# Fitting a minibinder to desulfoferrodoxin

We began with a 65-residue helical minibinder, resting against a patch of strands and loops on desulfoferrodoxin from Bacillota. Nobody measured binding here, and every structure and outcome that follows came from a computer prediction.

The target sequence: MAEALQVSIAELLTGDVVKNENISGNMKKMSFYVCPICANVIQSVGEGAFCCCGITLPRLEEEEKDDIHMPQVEVMDGEFHVFLEHEMTKEHYISFFAYVTSNYAQFVKLYPEQNAECRFTRRGHGAVYAYCNRHGLYKVLV

The starting binder: SRMRKEIMEKKEKLLELLERHGMTEEAEEVRALVAFLMGFKNKQADEFLLIYLDEIRERVEKAVQ

This is the structural model for those sequences.
């Protein structure tokens, strides 16, 4: 009796519900999440709470620029040719490239034992991302 | 770094909890994952470890209460 939990309907309706303030989403605020356990990738237009393998994933933030992980971008006949000279082993590889504009995104998943490269159709100014499974997310503007 | 020091402190507390309750296989899984991800040089892997260690500890505490 003293241990019985009394819960009103008002308490149930007003529990710990947290609503996002994403009015309509914004492609320029695209977020990436990577599960370090299974290598899953989640992309979202707005903010949210995402889990993989039963664990809440932190949002990826871009790393500081360096000399090795900045994706190289060449303009070729209405395309971006994106590449990076980088190790591509099972233990250490570029896991994806992405190209994001205000209203458009392309994503290319990469795997070990291939070259770190892809082509994107040019759809205006935006950002190209490269994700290294060991060193994080890197961004260049295009 | 401070975050890595925090990871190690949380890991040791979780391992103590697991071993106290005879959860030896789970303790080895925690050790292996922490060692693996601390070999990464990105702050999102470190942030994931902080979250992982807290969420696993909370689940273990509920399971053994």

The binder's third helix ran along target residues Gly54 to Glu61, with binder Phe48 nestled among target Pro36, Ile37, Ile55, Leu57 and Pro58. From the second helix, Leu33 and Leu37 leaned on target Ile37 and Pro36, while the loop joining these helices met target Asn133 to Gly136. Each trial made its swaps on the best design so far.

## The binder loop and its flanking helices

Trial 1, p.Phe40Tyr + p.Asn42Ser + p.Glu47Arg, came out about even with the start. Arg47 formed a salt bridge with target Glu61, but Tyr40 and Ser42 only grazed target Arg134, and the hydrogen bonds from binder positions 41 and 42 to its backbone disappeared. A gain on the helix may have offset losses in the loop. The starting design stayed.

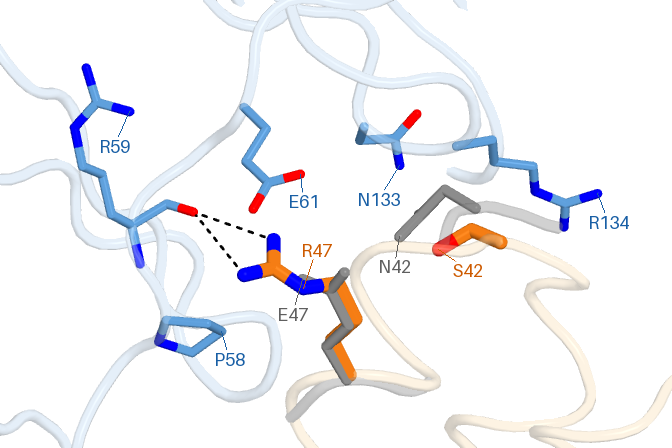
The swaps p.Asn42Ser + p.Glu47Arg near target Glu61 and Arg134, with the old binder laid onto the new pose, old side chains gray, new ones orange and target residues blue. Only one of the repeated predictions is pictured each time, with dashes for its possible hydrogen bonds; the text follows the consensus of the predictions, so the two can differ.

In trial 2, the calculation strongly disfavored p.Phe40Asn + p.Tyr52Asn + p.Arg59Pro. It could not place this binder reliably. Previously, Phe40 had rested on target Asn133 and Arg134, Tyr52 had covered target Ile55, and Arg59 had hydrogen-bonded to the backbone of target Gly54. Losing two aromatic rings could have hurt, as could putting proline into a helix.

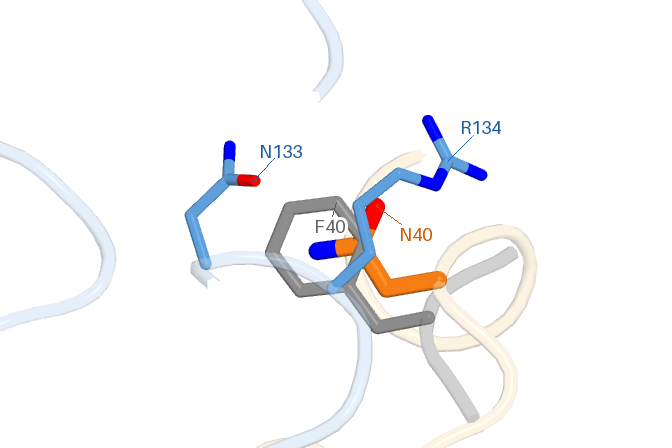
The swap p.Phe40Asn beside target Asn133 and Arg134, with the variant laid onto the earlier pose.

Trial 3 brought p.Phe36Leu + p.Leu37Tyr + p.Phe40Val, also heavily disfavored. No dependable binding arrangement emerged. Leu37 had sat against target Pro36, which Phe36 only brushed. Perhaps tyrosine fitted poorly there, or valine was too short to replace Phe40 against target Asn133 and Arg134.

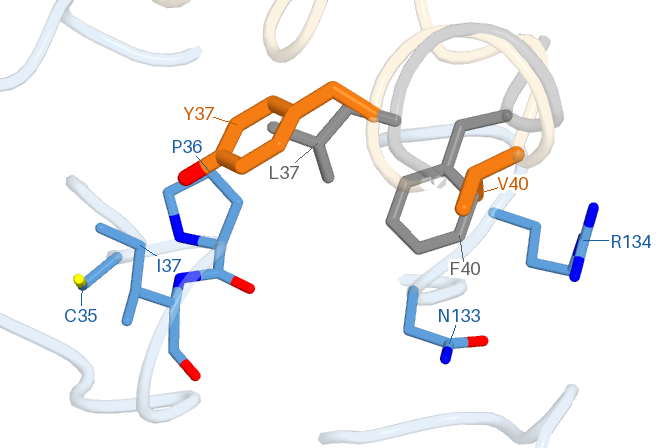
The swaps p.Leu37Tyr + p.Phe40Val overlaid on the earlier pose, near target Pro36, Ile37 and Arg134.

The pair in trial 4, p.Phe36Ile + p.Glu47Gln, was disfavored by a wide margin. The binder's placement became uncertain. Phe36 had hardly reached target Pro36, and glutamine resembles the glutamate that had lain against target Pro58, so the contacts did not explain such a large drop.

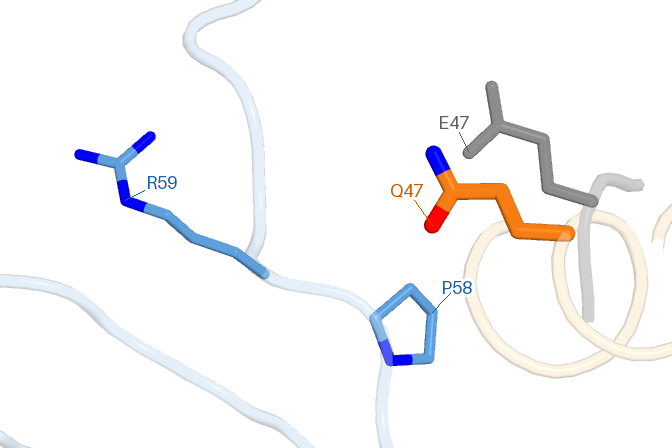
The swap p.Glu47Gln beside target Pro58 and Arg59.

Trial 5 combined p.Gln44Arg + p.Glu47Lys + p.Tyr52Trp, and the calculation sharply disfavored it. Again the pose was unreliable. Gln44 had touched target Leu60 and hydrogen-bonded to the backbone of target Glu61, with Glu47 on target Pro58 and Tyr52 on target Ile55. Added bulk and positive charge may have disturbed that row of contacts.

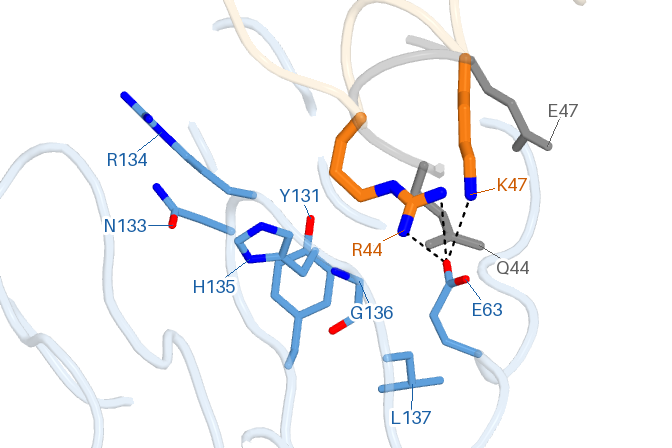
The swaps p.Gln44Arg + p.Glu47Lys, shown with target Glu63, Tyr131 and Asn133 to Leu137.

## Around target Pro36 and Arg134

Trial 6, p.Asn42Ser + p.Ala45Phe, was favored by the calculation. Ala45 had made no lasting contact, whereas Phe45 reached target Pro36. Ser42 hydrogen-bonded to the backbone of target Asn133, where Asn42 had used that of Arg134. Nearby, binder Phe40 shifted onto target Glu91 and took over from binder Gly39 in making a backbone hydrogen bond to target Arg134.

Aromatic rings often sit well against proline, which made Phe45 a plausible source of the gain, although this trial could not separate the two swaps. Both were carried forward.

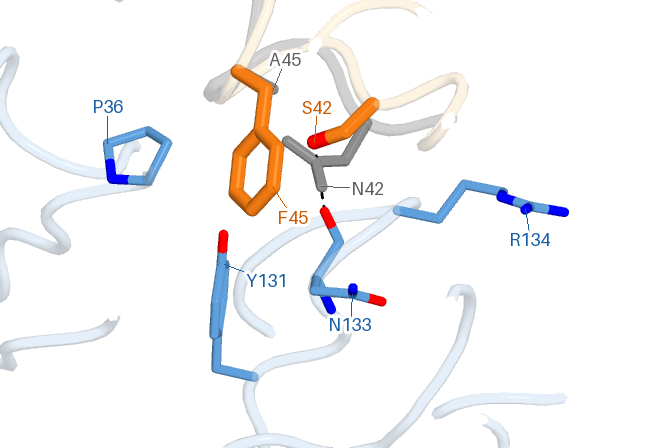
The swaps p.Asn42Ser + p.Ala45Phe near target Pro36, Tyr131 and Asn133, with the old binder laid onto the new pose.

Against this new best design, trial 7's p.Phe45Ala + p.Glu47Arg + p.Ile56Val was strongly disfavored. Ala45 lost touch with target Pro36, and Val56 with target Ile55, while several loop contacts also vanished. Arg47 gained a salt bridge to target Glu61 and a hydrogen bond to the backbone of target Arg59, but these apparently could not make up for the losses.

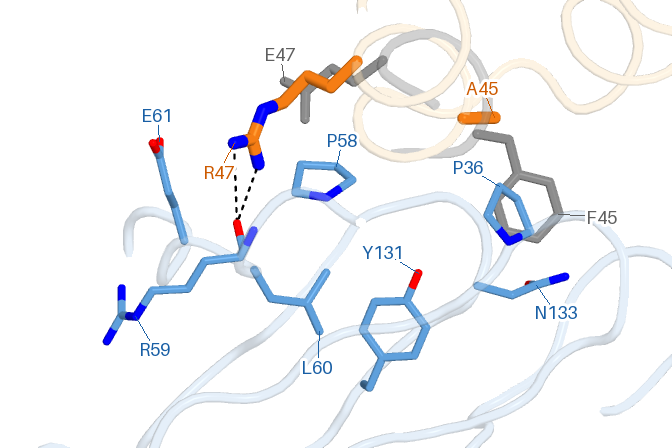
The swaps p.Phe45Ala + p.Glu47Arg with target Pro36 and Pro58 to Glu61.

In trial 8, p.Lys5Arg + p.Phe45Ala was likewise heavily disfavored. The contact with target Pro36 went, and the binder loop again lost contacts with target Glu91, Asn133 and Arg134. Position 5, in the first helix, had no stable target contact before or after, so this came close to testing Phe45 alone. Its ring probably both covered the proline and helped seat the loop.

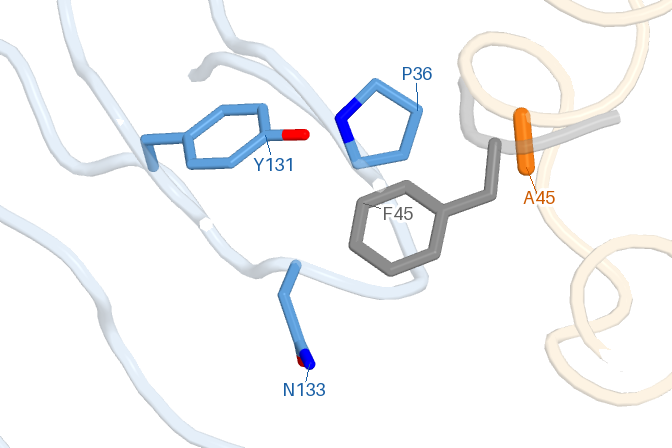
The swap p.Phe45Ala facing target Pro36, Tyr131 and Asn133.

Trial 9 introduced p.Phe45Trp + p.Arg59Ala, which the calculation disfavored by a large margin. It found no convincing way to dock the binder. Tryptophan may have been too large beside target Pro36, but alanine also removed the side chain that had hydrogen-bonded to target Gly54, and either could have been responsible.

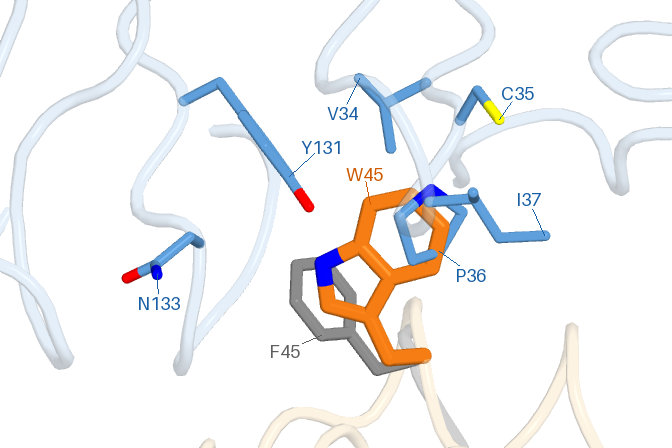
The swap p.Phe45Trp overlaid on the earlier pose, near target Val34 to Ile37 and Tyr131.

Next came trial 10, p.Phe40Trp + p.Gln44Gly + p.Ile51His, and it was strongly disfavored. The pose was too uncertain to read. Phe40 had contacted target Glu91, Gln44 target Leu60 and Glu63, and Ile51 target Thr56 and Pro58. Possible causes included crowding by tryptophan, a helix loosened by glycine, and a polar histidine replacing a nonpolar contact.

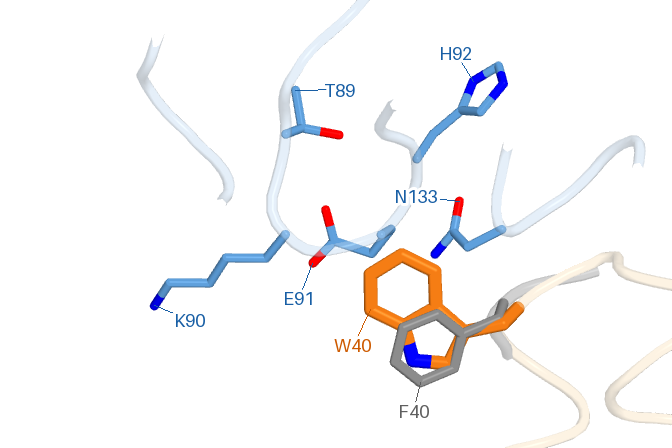
The swap p.Phe40Trp overlaid on the earlier pose, beside target Thr89 to His92 and Asn133.

For trial 11, the swaps were p.Phe40Tyr + p.Lys41Gly + p.Gln44Asn, and the calculation favored them. Tyr40 and Gly41 made only glancing contacts where their predecessors had engaged target Glu91 and Arg134. Asn44 stayed against target Leu60 but lacked the hydrogen bond to target Glu63, while binder Phe48 regained contact with target Pro58.

These mostly lighter contacts did not explain the gain. Glycine may have let the loop adopt an easier backbone shape, but no trial isolated it. All three swaps were kept.

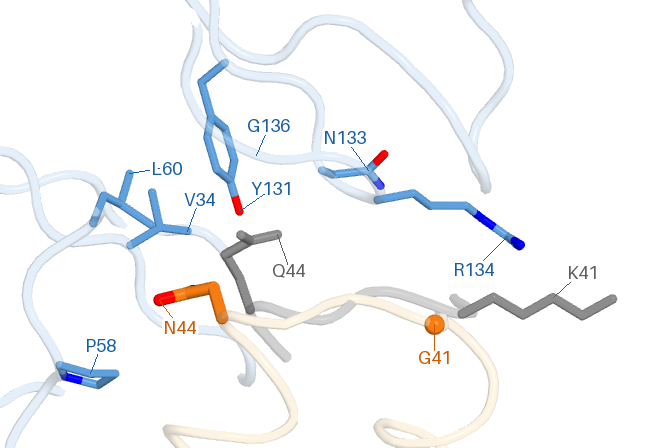
The swaps p.Lys41Gly + p.Gln44Asn with target Pro58, Leu60 and Arg134.

Trial 12, p.Phe45Arg + p.Phe48Val + p.Arg59Lys, was sharply disfavored. No trustworthy pose remained. Phe48 had touched five nonpolar target residues, from Pro36 and Ile37 across to Ile55, Leu57 and Pro58, and valine probably could not span them. The side chains meeting target Pro36 and Gly54 from positions 45 and 59 changed too, so the cause stayed open.

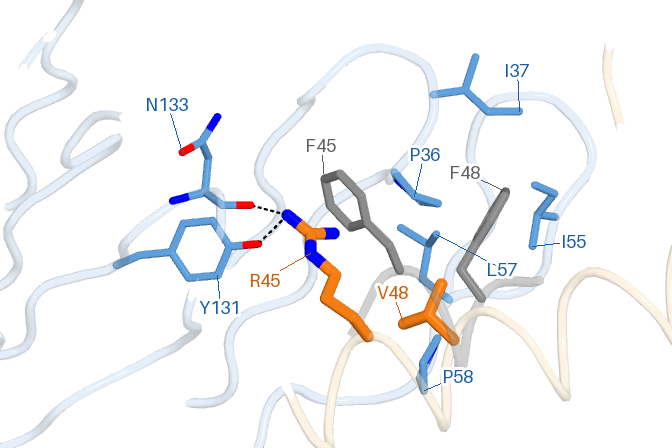
The swaps p.Phe45Arg + p.Phe48Val among target Pro36, Ile37, Ile55, Leu57 and Pro58.

With p.Phe45Leu + p.Arg59Lys, trial 13 was also strongly disfavored. Leu45 still lay against target Pro36, but Lys59 lost the hydrogen bond to target Gly54, and binder Ser42 came away from target Arg134. Leucine may have been a poor substitute for a flat ring, or lysine for arginine's longer reach and multiple hydrogen-bond donors.

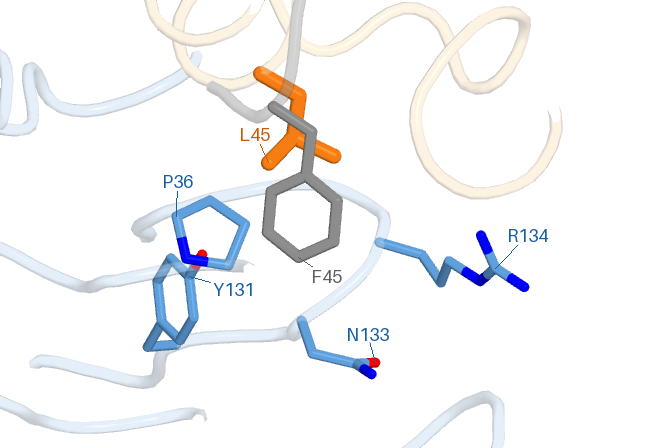
The swap p.Phe45Leu beside target Pro36, Tyr131, Asn133 and Arg134.

## Along the target from Gly54 to Glu63

Trial 14 paired p.Phe36Glu + p.Glu47Arg and was favored by the calculation. Position 36 had no persistent target contact with either side chain. Arg47 kept the contact with target Pro58 and added a salt bridge to target Glu61. In the binder loop, Tyr40 settled onto target Arg134, Gly41 made a backbone-to-backbone hydrogen bond with it, and Ser42 left it to hydrogen-bond with target Glu63.

Replacing a negative charge with a positive one near a glutamate made chemical sense. Still, the same bridge had appeared in trials 1 and 7 without a net gain, so any benefit seemed to depend on the accompanying swaps. Both changes entered the best design so far.

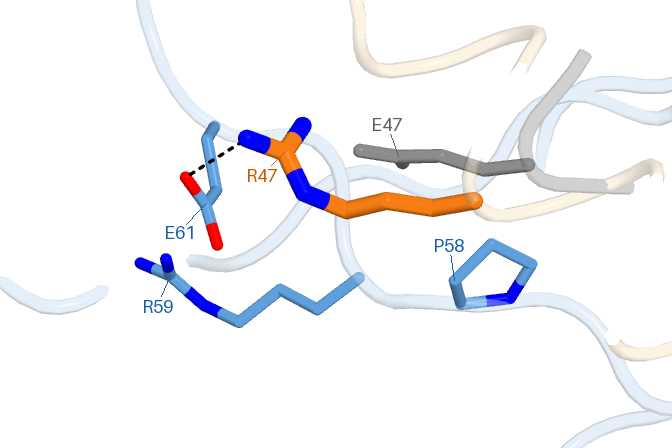
The swap p.Glu47Arg beside target Pro58, Arg59 and Glu61.

In trial 15, p.Tyr40Glu + p.Tyr52Ala + p.Arg59His was disfavored. Glu40 stayed on target Arg134 and gained a hydrogen bond to target His135, and Ala52 still touched target Ile55. However, His59 lost target Gly54, binder Leu33 left target Ile37, and binder Gly41 lost its backbone bond. Those losses across the interface may have outweighed the new bond.

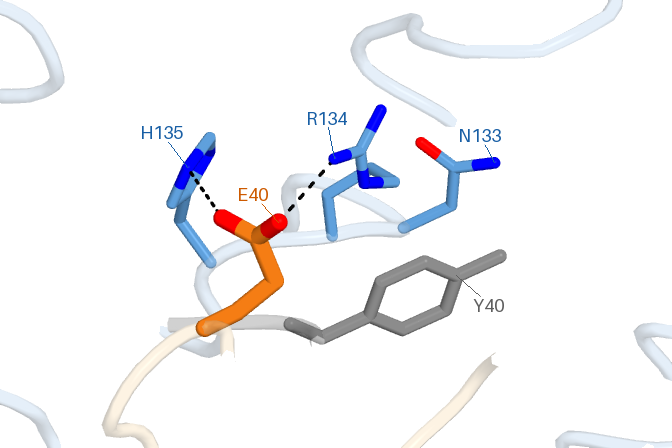
The swap p.Tyr40Glu next to target Asn133, Arg134 and His135.

Trial 16 made p.Phe45Arg + p.Arg47Leu, a pair the calculation disfavored. Arg45 kept contact with target Pro36 and hydrogen-bonded to target Tyr131 and the backbone of target Asn133. Leu47 held onto target Pro58 but could not form the salt bridge, and binder Gly41 and Ser42 lost their hydrogen bonds. Arginine's new bonds apparently did not repay what was given up.

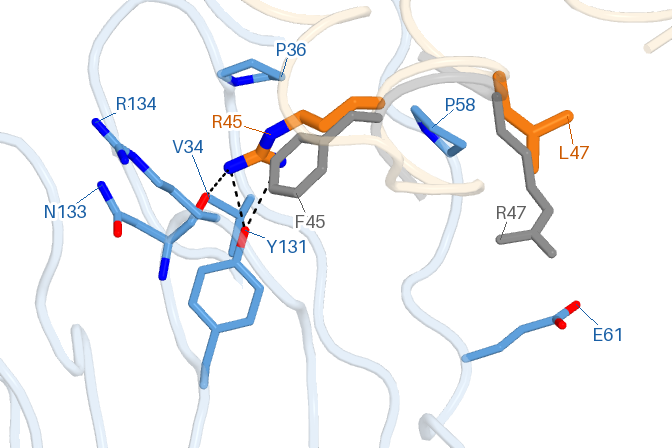
The swaps p.Phe45Arg + p.Arg47Leu with target Pro36, Pro58, Glu61, Tyr131 and Asn133.

Then p.Ser42Asn + p.Phe48Lys, in trial 17, was heavily disfavored. The binder could not be positioned with any certainty. Ser42 had contacted target Glu63 and His135, though asparagine had been accommodated at this position in the starting design. Suspicion therefore fell mainly on Lys48, which would bring a charge into the nonpolar patch that phenylalanine had covered.

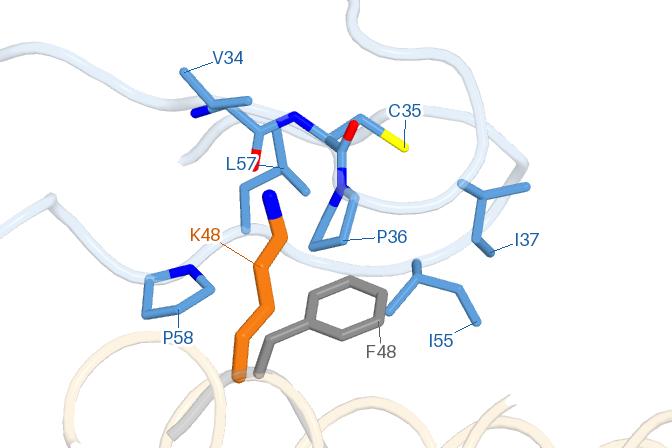
The swap p.Phe48Lys overlaid on the earlier pose, among target Pro36, Ile37, Ile55, Leu57 and Pro58.

Trial 18, p.Arg47Lys + p.Ile56Val, was neither favored nor disfavored to any clear degree. Lys47 preserved both the contact with target Pro58 and the bridge to target Glu61, while Val56 only skimmed target Ile55. This suggested that either positive residue could serve at 47, and that valine at 56 had not been the main trouble in trial 7. Neither swap was kept.

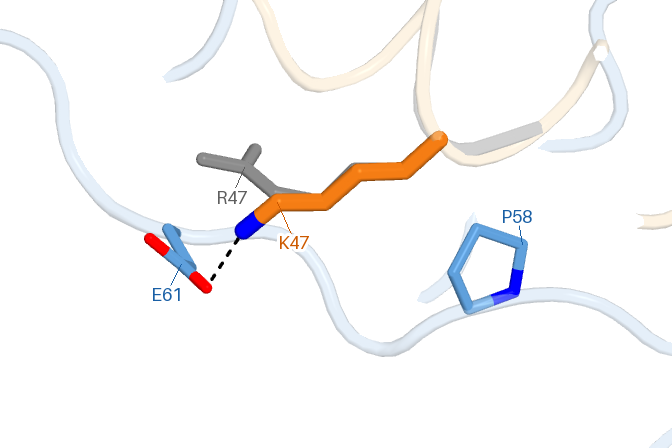
The swap p.Arg47Lys beside target Pro58 and Glu61.

In trial 19, p.Leu37Tyr + p.Arg47Lys + p.Phe48Ile was disfavored by a wide margin. Lys47 kept the salt bridge, but Ile48 reached only target Pro36 and Pro58, giving up Ile37, Ile55 and Leu57. Binder Tyr37 and Phe45 both lost target Pro36, and binder Leu33 lost target Ile37. New hydrogen bonds from binder Lys43 to target Glu62 and Glu63 seemed unable to replace so much nonpolar contact.

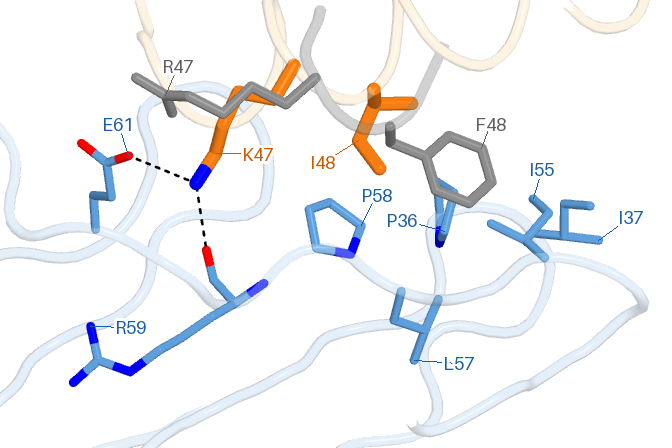
The swaps p.Arg47Lys + p.Phe48Ile with target Pro36, Ile37, Ile55, Leu57, Pro58 and Glu61.

## The whole interface

The best design overall came from trial 14 and carried p.Phe36Glu + p.Phe40Tyr + p.Lys41Gly + p.Asn42Ser + p.Gln44Asn + p.Ala45Phe + p.Glu47Arg. The calculation strongly favored it over the start and predicted its interface with confidence.

The final binder: SRMRKEIMEKKEKLLELLERHGMTEEAEEVRALVAELMGYGSKNFDRFLLIYLDEIRERVEKAVQ

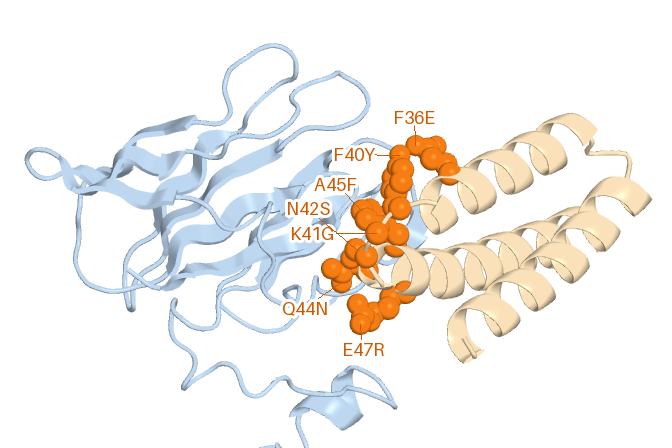
The whole final complex, with the target pale blue, the binder pale orange and the side chains that differ from the start as orange spheres.

So what did this target want? The predictions favored phenylalanine at binder position 48, spanning target Pro36, Ile37, Ile55, Leu57 and Pro58, and another at 45, against target Pro36. Binder Leu33, Leu37, Ile51, Tyr52 and Ile56 completed that largely nonpolar face.

Around it, they favored a positive side chain at binder position 47, facing target Glu61. The preferred design also used small residues, Gly41, Ser42 and Asn44, for hydrogen bonds with target Arg134, Glu61 and Glu63, and kept binder Glu55 and Arg59 bonded to target Thr56 and Gly54.

The predictions argued against shrinking or charging binder Phe48, replacing Phe45, putting tyrosine at 37, or giving up the binder's Arg59. Because every trial combined swaps, these remained inferences, with the cleanest evidence supporting phenylalanine at position 45.